Side-chain swaps in an antibody Fv against a Marinomonas Hpt domain protein

Target, the Hpt domain protein: MIDKAYLDSLTELLGKSTVDQIRLEYVQDSTNKLNQLMSAWGNRDFEELQQLSHSLKSASLNMAAKQFAQQCEIIEKSAKKEDETPIQTVIESLSDLHRETLMALSGYFSMLK

Starting Fv: VH: EVQLVESGGGLVQPGRSLRLSCTASGFTFKDYSFSWVRQAPGKGLEWVAEIINLPLFDHTEYAESVKGRFTISRDDSKSIVYLQMNSLRTEDTALYYCTRVTIEWDDSRGVLLLYMDVWGKGTTVTVSS VL: DIQMTQSPSSVSASVGDRVTITCRASQSISSYLNWYQQKPGKAPKLLIYAASSLQSGVPSRFSGSGSGTDFTLTISSLQPEDFASYFCQQRYSLPLTFGGGTKVEME

Modelled complex:
Amino acid sequence: MIDKAYLDSLTELLGKSTVDQIRLEYVQDSTNKLNQLMSAWGNRDFEELQQLSHSLKSASLNMAAKQFAQQCEIIEKSAKKEDETPIQTVIESLSDLHRETLMALSGYFSMLK
Amino acid sequence: EVQLVESGGGLVQPGRSLRLSCTASGFTFKDYSFSWVRQAPGKGLEWVAEIINLPLFDHTEYAESVKGRFTISRDDSKSIVYLQMNSLRTEDTALYYCTRVTIEWDDSRGVLLLYMDVWGKGTTVTVSS
Amino acid sequence: DIQMTQSPSSVSASVGDRVTITCRASQSISSYLNWYQQKPGKAPKLLIYAASSLQSGVPSRFSGSGSGTDFTLTISSLQPEDFASYFCQQRYSLPLTFGGGTKVEME
Repeated sequence: MIDKAYLDSLTELLGKSTVDQIRLEYVQDSTNKLNQLMSAWGNRDFEELQQLSHSLKSASLNMAAKQFAQQCEIIEKSAKKEDETPIQTVIESLSDLHRETLMALSGYFSMLK
Repeated sequence: EVQLVESGGGLVQPGRSLRLSCTASGFTFKDYSFSWVRQAPGKGLEWVAEIINLPLFDHTEYAESVKGRFTISRDDSKSIVYLQMNSLRTEDTALYYCTRVTIEWDDSRGVLLLYMDVWGKGTTVTVSS
Repeated sequence: DIQMTQSPSSVSASVGDRVTITCRASQSISSYLNWYQQKPGKAPKLLIYAASSLQSGVPSRFSGSGSGTDFTLTISSLQPEDFASYFCQQRYSLPLTFGGGTKVEME
């Protein structure tokens, strides 16, 4: 779900309170972008899908959310080709995966206290 | 060719301000982080400030000796990194280097790699009465 | 703050010599140690990152080793272009700190 070794390294470098603040901003931004991504999919706006999924992938990698980032990458690549089948498959579980990712991040910082 | 070129150094009196610029070329500027490192005459290297490129915002960090006085920033449209130096002191006298910082996760070692892979030639700041 | 202690502060050597430079951290820094080379009047150049990984374009005569608190840079057969100062740097935690440097001089 998340790469704890990556988060440990980043927390050691920057400090717990700084990385936790970055996480809180990620929670808000990723939630907003996921909602916009679902709307873009409903409208079959492939350009918007590509842009939103790229942004979500990048932000998720910076928060050690490799699994969620990998699903965003599938959407990004498929949107570039306007290939709907992989997008449909990923979209069916994307909200659940996002929620699980946010819970794992919250749990990481709770254990550090 | 990958290059960083610093400018804006000079001789100033204590308490004054200077703004250093670092012009980048030969790479995709917005994808990288940057640091300022200084070297006082005859002395070793001292990290001054870093701007870490994060997708949501730029994150800045400072050495304790300059915190509150110096500000690192970047202008992606011009490919320039700045160091605003306020309330300068004689101990700020140094050659100031701009560096490009690479951040990379090494899965095989389980470590976050952070290193300064490109350096400019530096610009000299002298703070003297 | 993590203090980096480098030794020796200088070494006189001849072309072909094996040169060893050490760097000691005041606390464990895992493998978060970089080595830089600086020639007189020039900017530093990255040689080794993550204690032992050679930067692209760096000759294989340079090698790094160590983990935790004790680290070594080795030049297996010194060349004329290797006369320079060498600095270690920790990137384990802020503030980032450098060693005091080692000057490698022609005997």

The site was mostly helical, with nonpolar L10, L13, L14 and I22 among polar residues such as S9, E12, E25 and D29. Unprefixed residues belong to the target; H: and L: mark the binder's heavy and light chains, each numbered sequentially. At the start, CDR-H2 lay against I22, E25 and their neighbors, CDR-H3 ran from A5 to L13, and the light chain met S9, E12 and L13. Nothing was measured; all structures and binding outcomes were computed.

Candidate 1, the H:L112Y + H:L114F form, was predicted to grip the target less tightly than the start. These CDR-H3 leucines had rested on L10 and L13, respectively. Rings may have been too bulky there, but the variant could not be placed reliably.

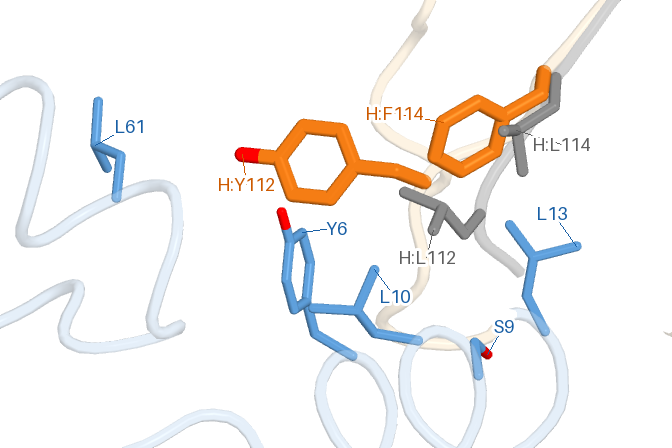
H:L112Y + H:L114F laid onto the parent's pose near L10 and L13, with old side chains gray, new ones orange and target residues blue. Each close-up shows one of several predicted models, with close polar atoms joined by dashes; the discussion ignores those that don't recur across predictions.

Candidate 2 made the swaps H:W105M + L:Y32H, and predicted binding declined. The CDR-H3 tryptophan had covered A5 and Y6, and the CDR-L1 tyrosine had hydrogen-bonded to S9. Smaller replacements might have fallen short of these partners, though the new pose was uncertain.

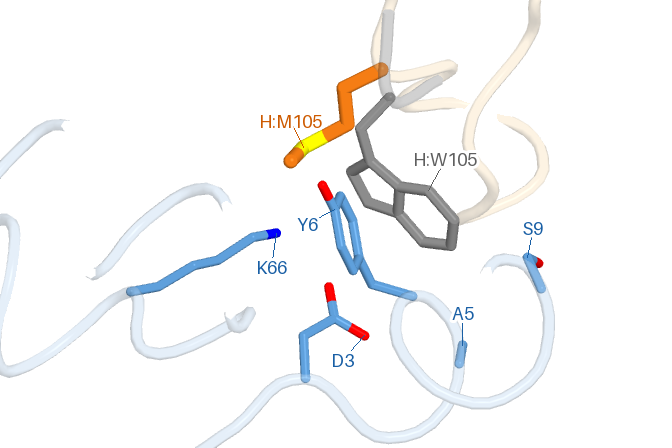
H:W105M laid onto the parent's pose near A5, Y6 and S9.

In candidate 3, H:L56G + H:F57I within CDR-H2 disfavored modelled binding. H:L56 had touched E25, Y26 and D29, and H:F57 had touched I22 and E25. No dependable pose emerged, so lost packing surface was only a plausible cause.

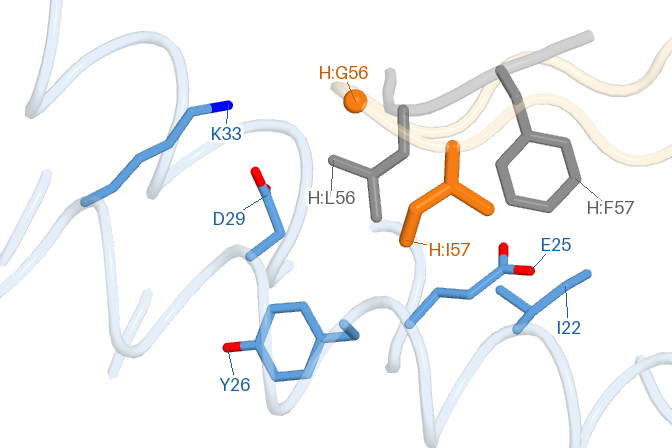
H:L56G + H:F57I with I22, E25, Y26 and D29.

Introduced into the still unchanged start, H:G110R + L:S93P gave candidate 4 a predicted gain in binding. The CDR-H3 glycine had grazed S9, whereas arginine formed a salt bridge with D3, despite lying near positive K66. In CDR-L3, proline gave up serine's faint contacts with E12 and L13. Hydrogen bonds appeared from the H:L112 backbone to S9 and from L:R91 to the L13 backbone, while H:P55 left S58 and A59 and H:L56 left Y26. Either the salt bridge or a stiffer CDR-L3 could have helped. This candidate became the parent.

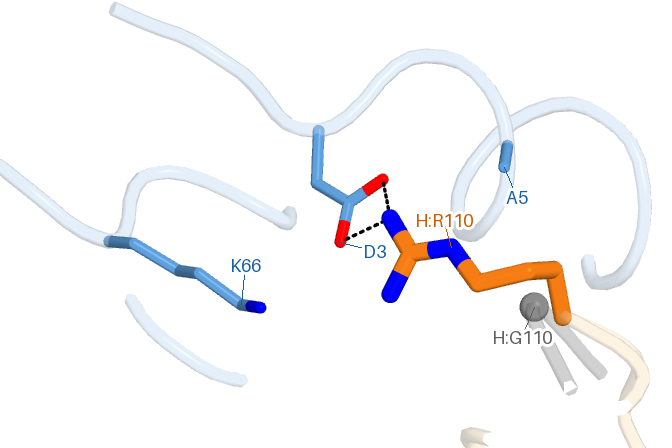
H:G110R with D3, A5 and K66.

With H:W105M + L:Y92W, candidate 5 was expected to bind far more weakly than that parent. H:W105 had lain over A5 and Y6, and L:Y92 over E12 and L13. Without a trustworthy pose, the cause stayed open, although methionine at H:105 had now featured in two declines.

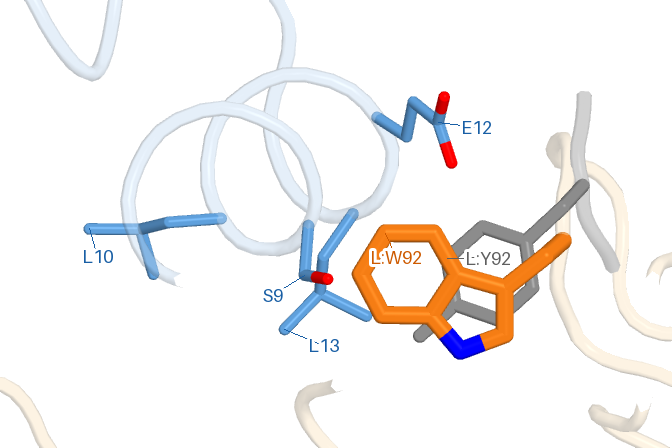
L:Y92W with S9, L10, E12 and L13.

Candidate 6, carrying H:L54D + H:F57Y, was predicted to hold the target far less tightly. H:L54 had nestled against L14 and I22, and H:F57 against I22 and E25. Burying a charged aspartate among nonpolar side chains was probably costly, but the modelled pose was too doubtful to confirm it.

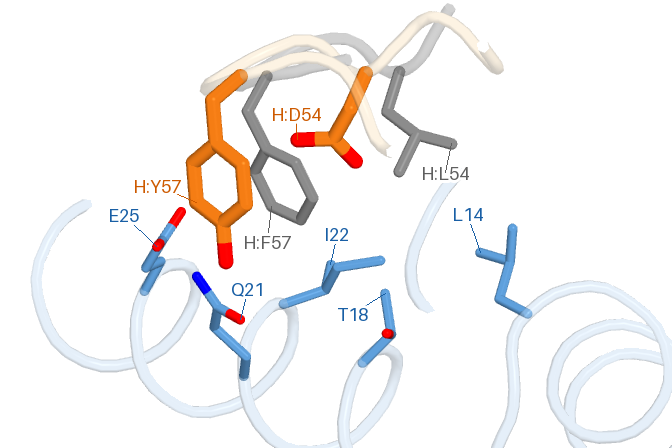
H:L54D + H:F57Y laid onto the parent's pose near L14, I22 and E25.

Candidate 7 introduced H:L56Y + H:R110G, and the computed outcome was a large improvement in binding. Leucine had reached only E25; tyrosine spread across I22, E25, Y26 and D29 and hydrogen-bonded to D29. A broad ring with a polar tip seemed well matched to this partly nonpolar, partly acidic patch. The restored glycine merely brushed A5 and S9, removing both the D3 salt bridge and the like charge near K66, and H:F57 lost E25. This became the parent, with L:S93P retained.

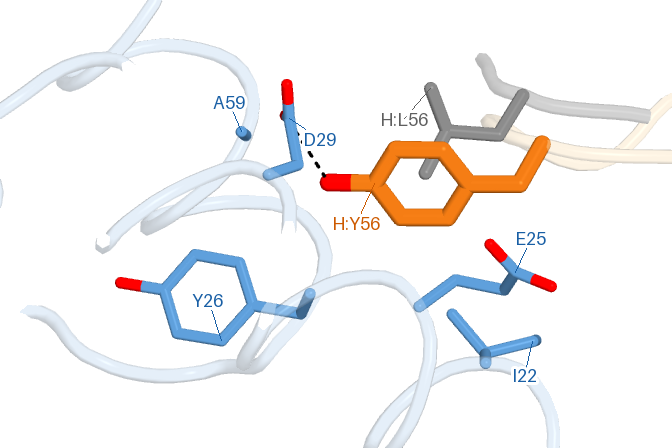
H:L56Y with I22, E25, Y26 and D29.

In candidate 8, H:F57N + H:G110F worked against predicted binding. Asparagine traded the ring's packing against T18, Q21 and I22 for a hydrogen bond to E25, apparently a poor exchange. Phenylalanine at H:110 only skimmed A5 and S9, as glycine had, though H:L112 picked up L13.

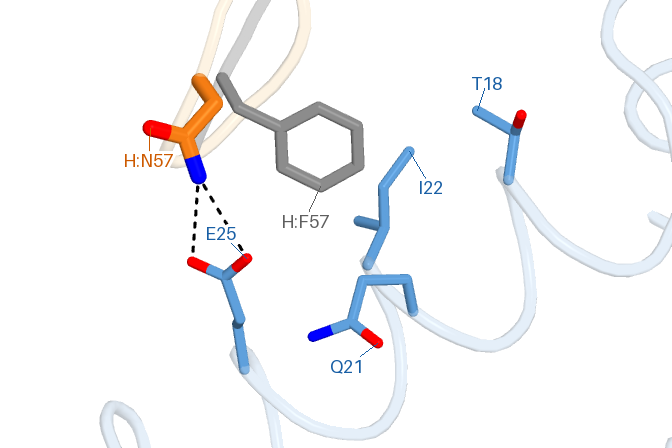
H:F57N with T18, Q21, I22 and E25.

Placed in the parent, H:Y56I + H:F57Q produced a large computed loss of binding in candidate 9. Isoleucine kept only E25 of the tyrosine's partners, and glutamine scarcely reached Q21. Removing both rings left neither position covering I22, which probably contributed.

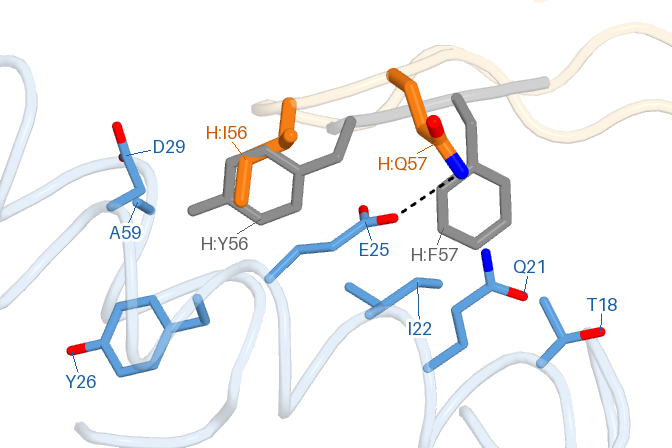
H:Y56I + H:F57Q with Q21, I22, E25 and D29.

With H:Y56P + L:Y92F in candidate 10, binding was expected to fall below the parent's. Proline touched only D29, without the hydrogen bond, and phenylalanine kept E12 but not L13. H:L54 also moved from L14 and I22 to N62, suggesting that proline had reshaped CDR-H2.

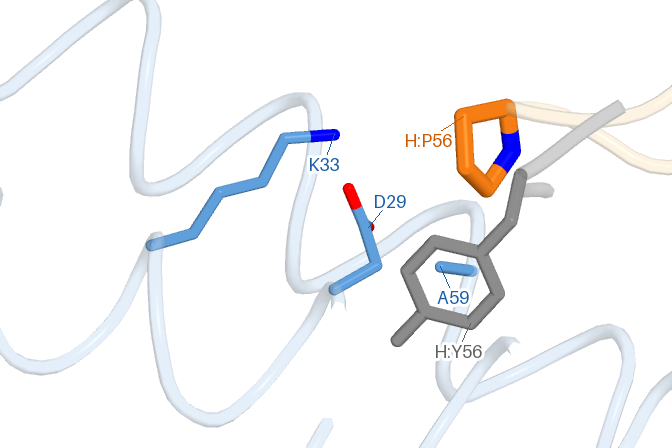
H:Y56P near D29, K33 and A59, with the parent laid onto the new pose.

The H:F57E + H:L114V form, candidate 11, had a weaker predicted grip. Glutamate found no lasting partner in place of T18, Q21 and I22, perhaps because acidic E25 repelled it. The pose shifted, valine met E25 where leucine had met L13, and L:R91 lost its hydrogen bond to the L13 backbone.

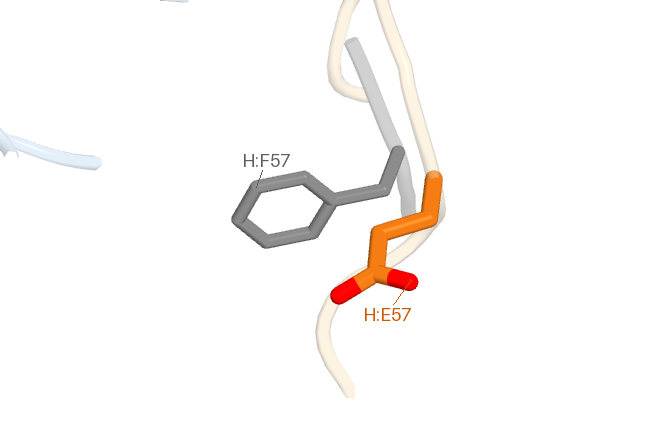
H:F57E, with the parent laid onto the new pose and no target residue near enough to draw.

Candidate 12 made the swaps H:I52M + H:G110T, and modelled binding declined steeply. Local contacts did not explain this: methionine in CDR-H2 still lay against L14, and threonine, like glycine, hardly met A5 and S9. The Fv did shift, however, parting H:L54 from L14 and I22, and H:Y56 from E25.

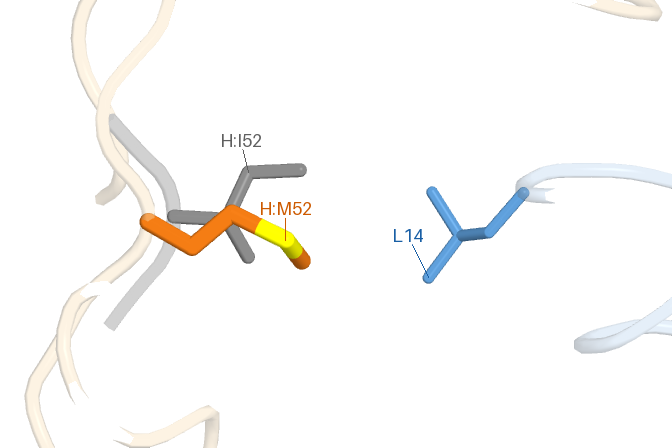
H:I52M beside L14, with the parent laid onto the new pose.

In candidate 13, H:Y56I + H:W105Y strongly disfavored predicted binding. Isoleucine again held only E25. The new CDR-H3 tyrosine kept Y6 and exchanged A5 for packing and a hydrogen bond with D3, which seemingly could not offset the lost contacts.

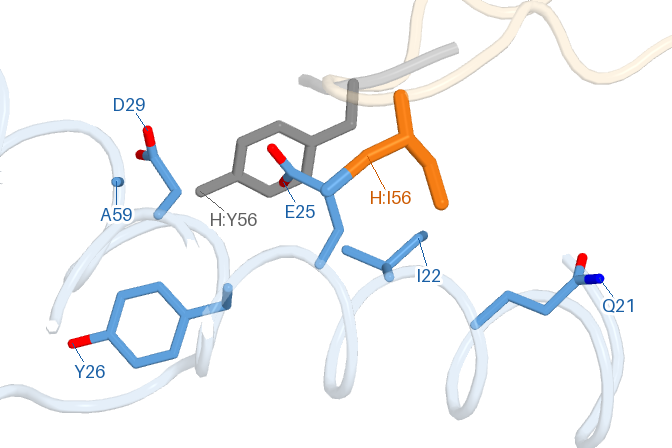
H:Y56I with I22, E25, Y26 and D29.

Added to the parent, H:Y56M + L:Y92R brought candidate 14 a large loss in computed binding. Methionine retained Y26 and D29 but lost I22, E25 and the hydrogen bond. Arginine formed a salt bridge with E12 while releasing L13. A surface charge pair, competing with water, may have been worth less than the packing surrendered.

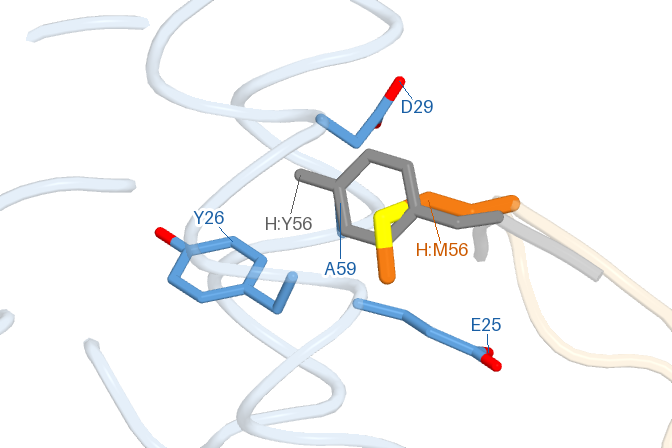
H:Y56M near E25, Y26 and D29, with the parent laid onto the new pose.

With H:Y56L + H:W105Y, candidate 15 was expected to bind much more weakly than the parent. Leucine reached E25 and D29 but missed I22 and Y26, and had no hydroxyl to offer D29. H:Y105 again kept Y6, lost A5 and hydrogen-bonded to D3, so its share of the decline remained unresolved.

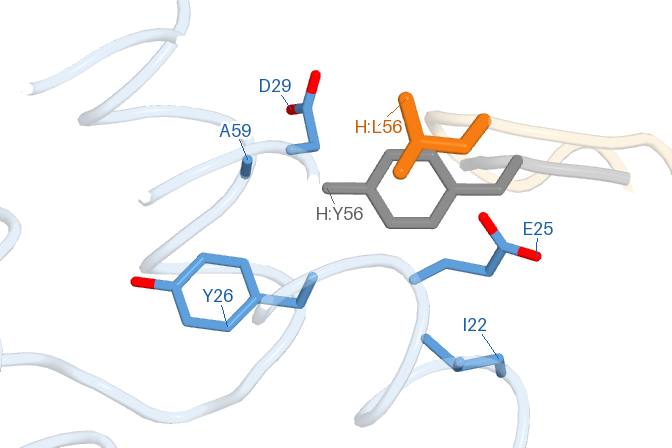
H:Y56L with I22, E25, Y26 and D29.

Candidate 16, the H:L112Y + L:Y32N form, was predicted to grip far less tightly. H:Y112 preserved leucine's contacts with S9 and L10, added Y6 and L13, and hydrogen-bonded to Y6, while H:W105 moved from A5 to S9. Neither residue at L:32 engaged the target consistently. These contacts did not account for the loss; crowding at H:112 or lost loop support from L:Y32 was possible.

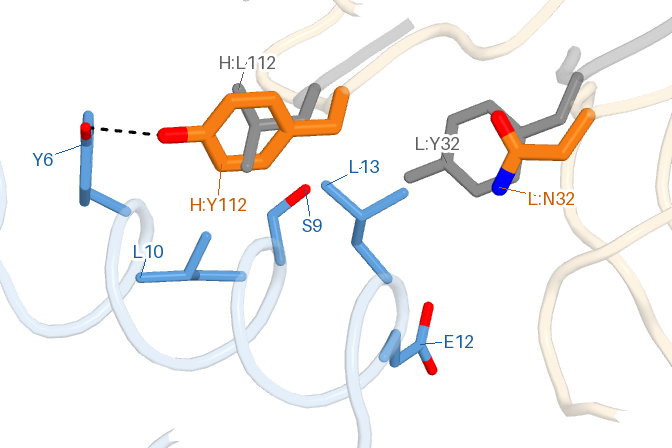
H:L112Y + L:Y32N with Y6, S9, L10 and L13.

Candidate 17 introduced H:P55S + H:Y56M, and predicted binding dropped sharply. Serine only grazed N62, where proline had packed. Methionine touched Y26, D29 and A59 but lacked I22, E25 and the hydrogen bond. H:I52 also lost L14, and H:F57 lost T18 and Q21, suggesting a wider loosening of CDR-H2.

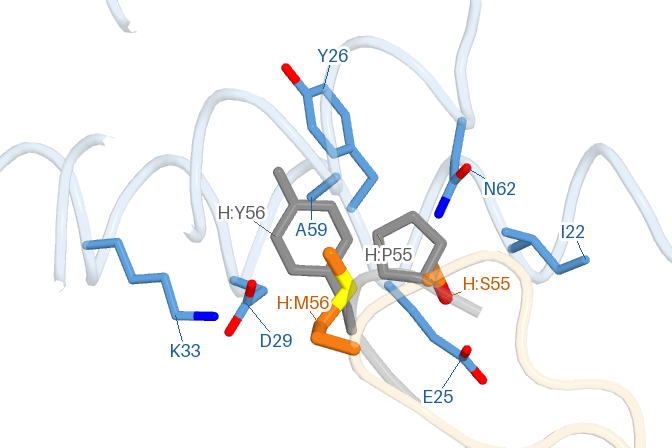
H:P55S + H:Y56M near Y26, D29, A59 and N62, with the parent laid onto the new pose.

The best design overall was candidate 7: VH: EVQLVESGGGLVQPGRSLRLSCTASGFTFKDYSFSWVRQAPGKGLEWVAEIINLPYFDHTEYAESVKGRFTISRDDSKSIVYLQMNSLRTEDTALYYCTRVTIEWDDSRGVLLLYMDVWGKGTTVTVSS VL: DIQMTQSPSSVSASVGDRVTITCRASQSISSYLNWYQQKPGKAPKLLIYAASSLQSGVPSRFSGSGSGTDFTLTISSLQPEDFASYFCQQRYPLPLTFGGGTKVEME

It differed from the start by H:L56Y + L:S93P, and had a confidently modelled interface and far better predicted binding.

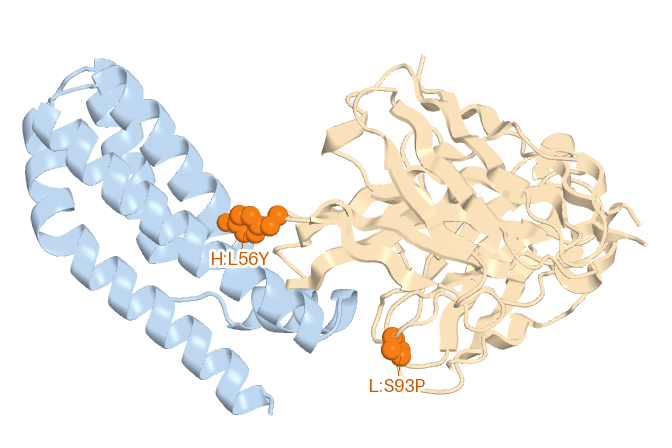
The final complex, with the target pale blue, the binder pale orange and H:L56Y + L:S93P as orange spheres.

The predictions favored adjacent rings in CDR-H2: H:Y56 spanning I22, E25, Y26 and D29 with a hydrogen bond to D29, and H:F57 against T18, Q21 and I22. Around them, they favored aliphatic H:I52 and H:L54 on L14, and H:P55 on N62. In CDR-H3, the preferred arrangement put a large ring, H:W105, over A5 and Y6, with compact leucines H:L112 on S9 and L10 and H:L114 on L13. The light chain supplied aromatic L:Y92 against E12 and L13 and a hydrogen bond from L:R91 to the L13 backbone, with L:P93 perhaps helping indirectly. Glycine sufficed at H:110.

The predictions disfavored candidates that replaced H:Y56 with a nonaromatic residue, put polar or acidic side chains at H:54 or H:57, shrank H:W105 or enlarged H:L112. Because swaps always came in pairs, these preferences remained inferences. Overall, predicted binding was best when the nonpolar surface stayed covered and a hydrogen bond came with that packing rather than in place of it.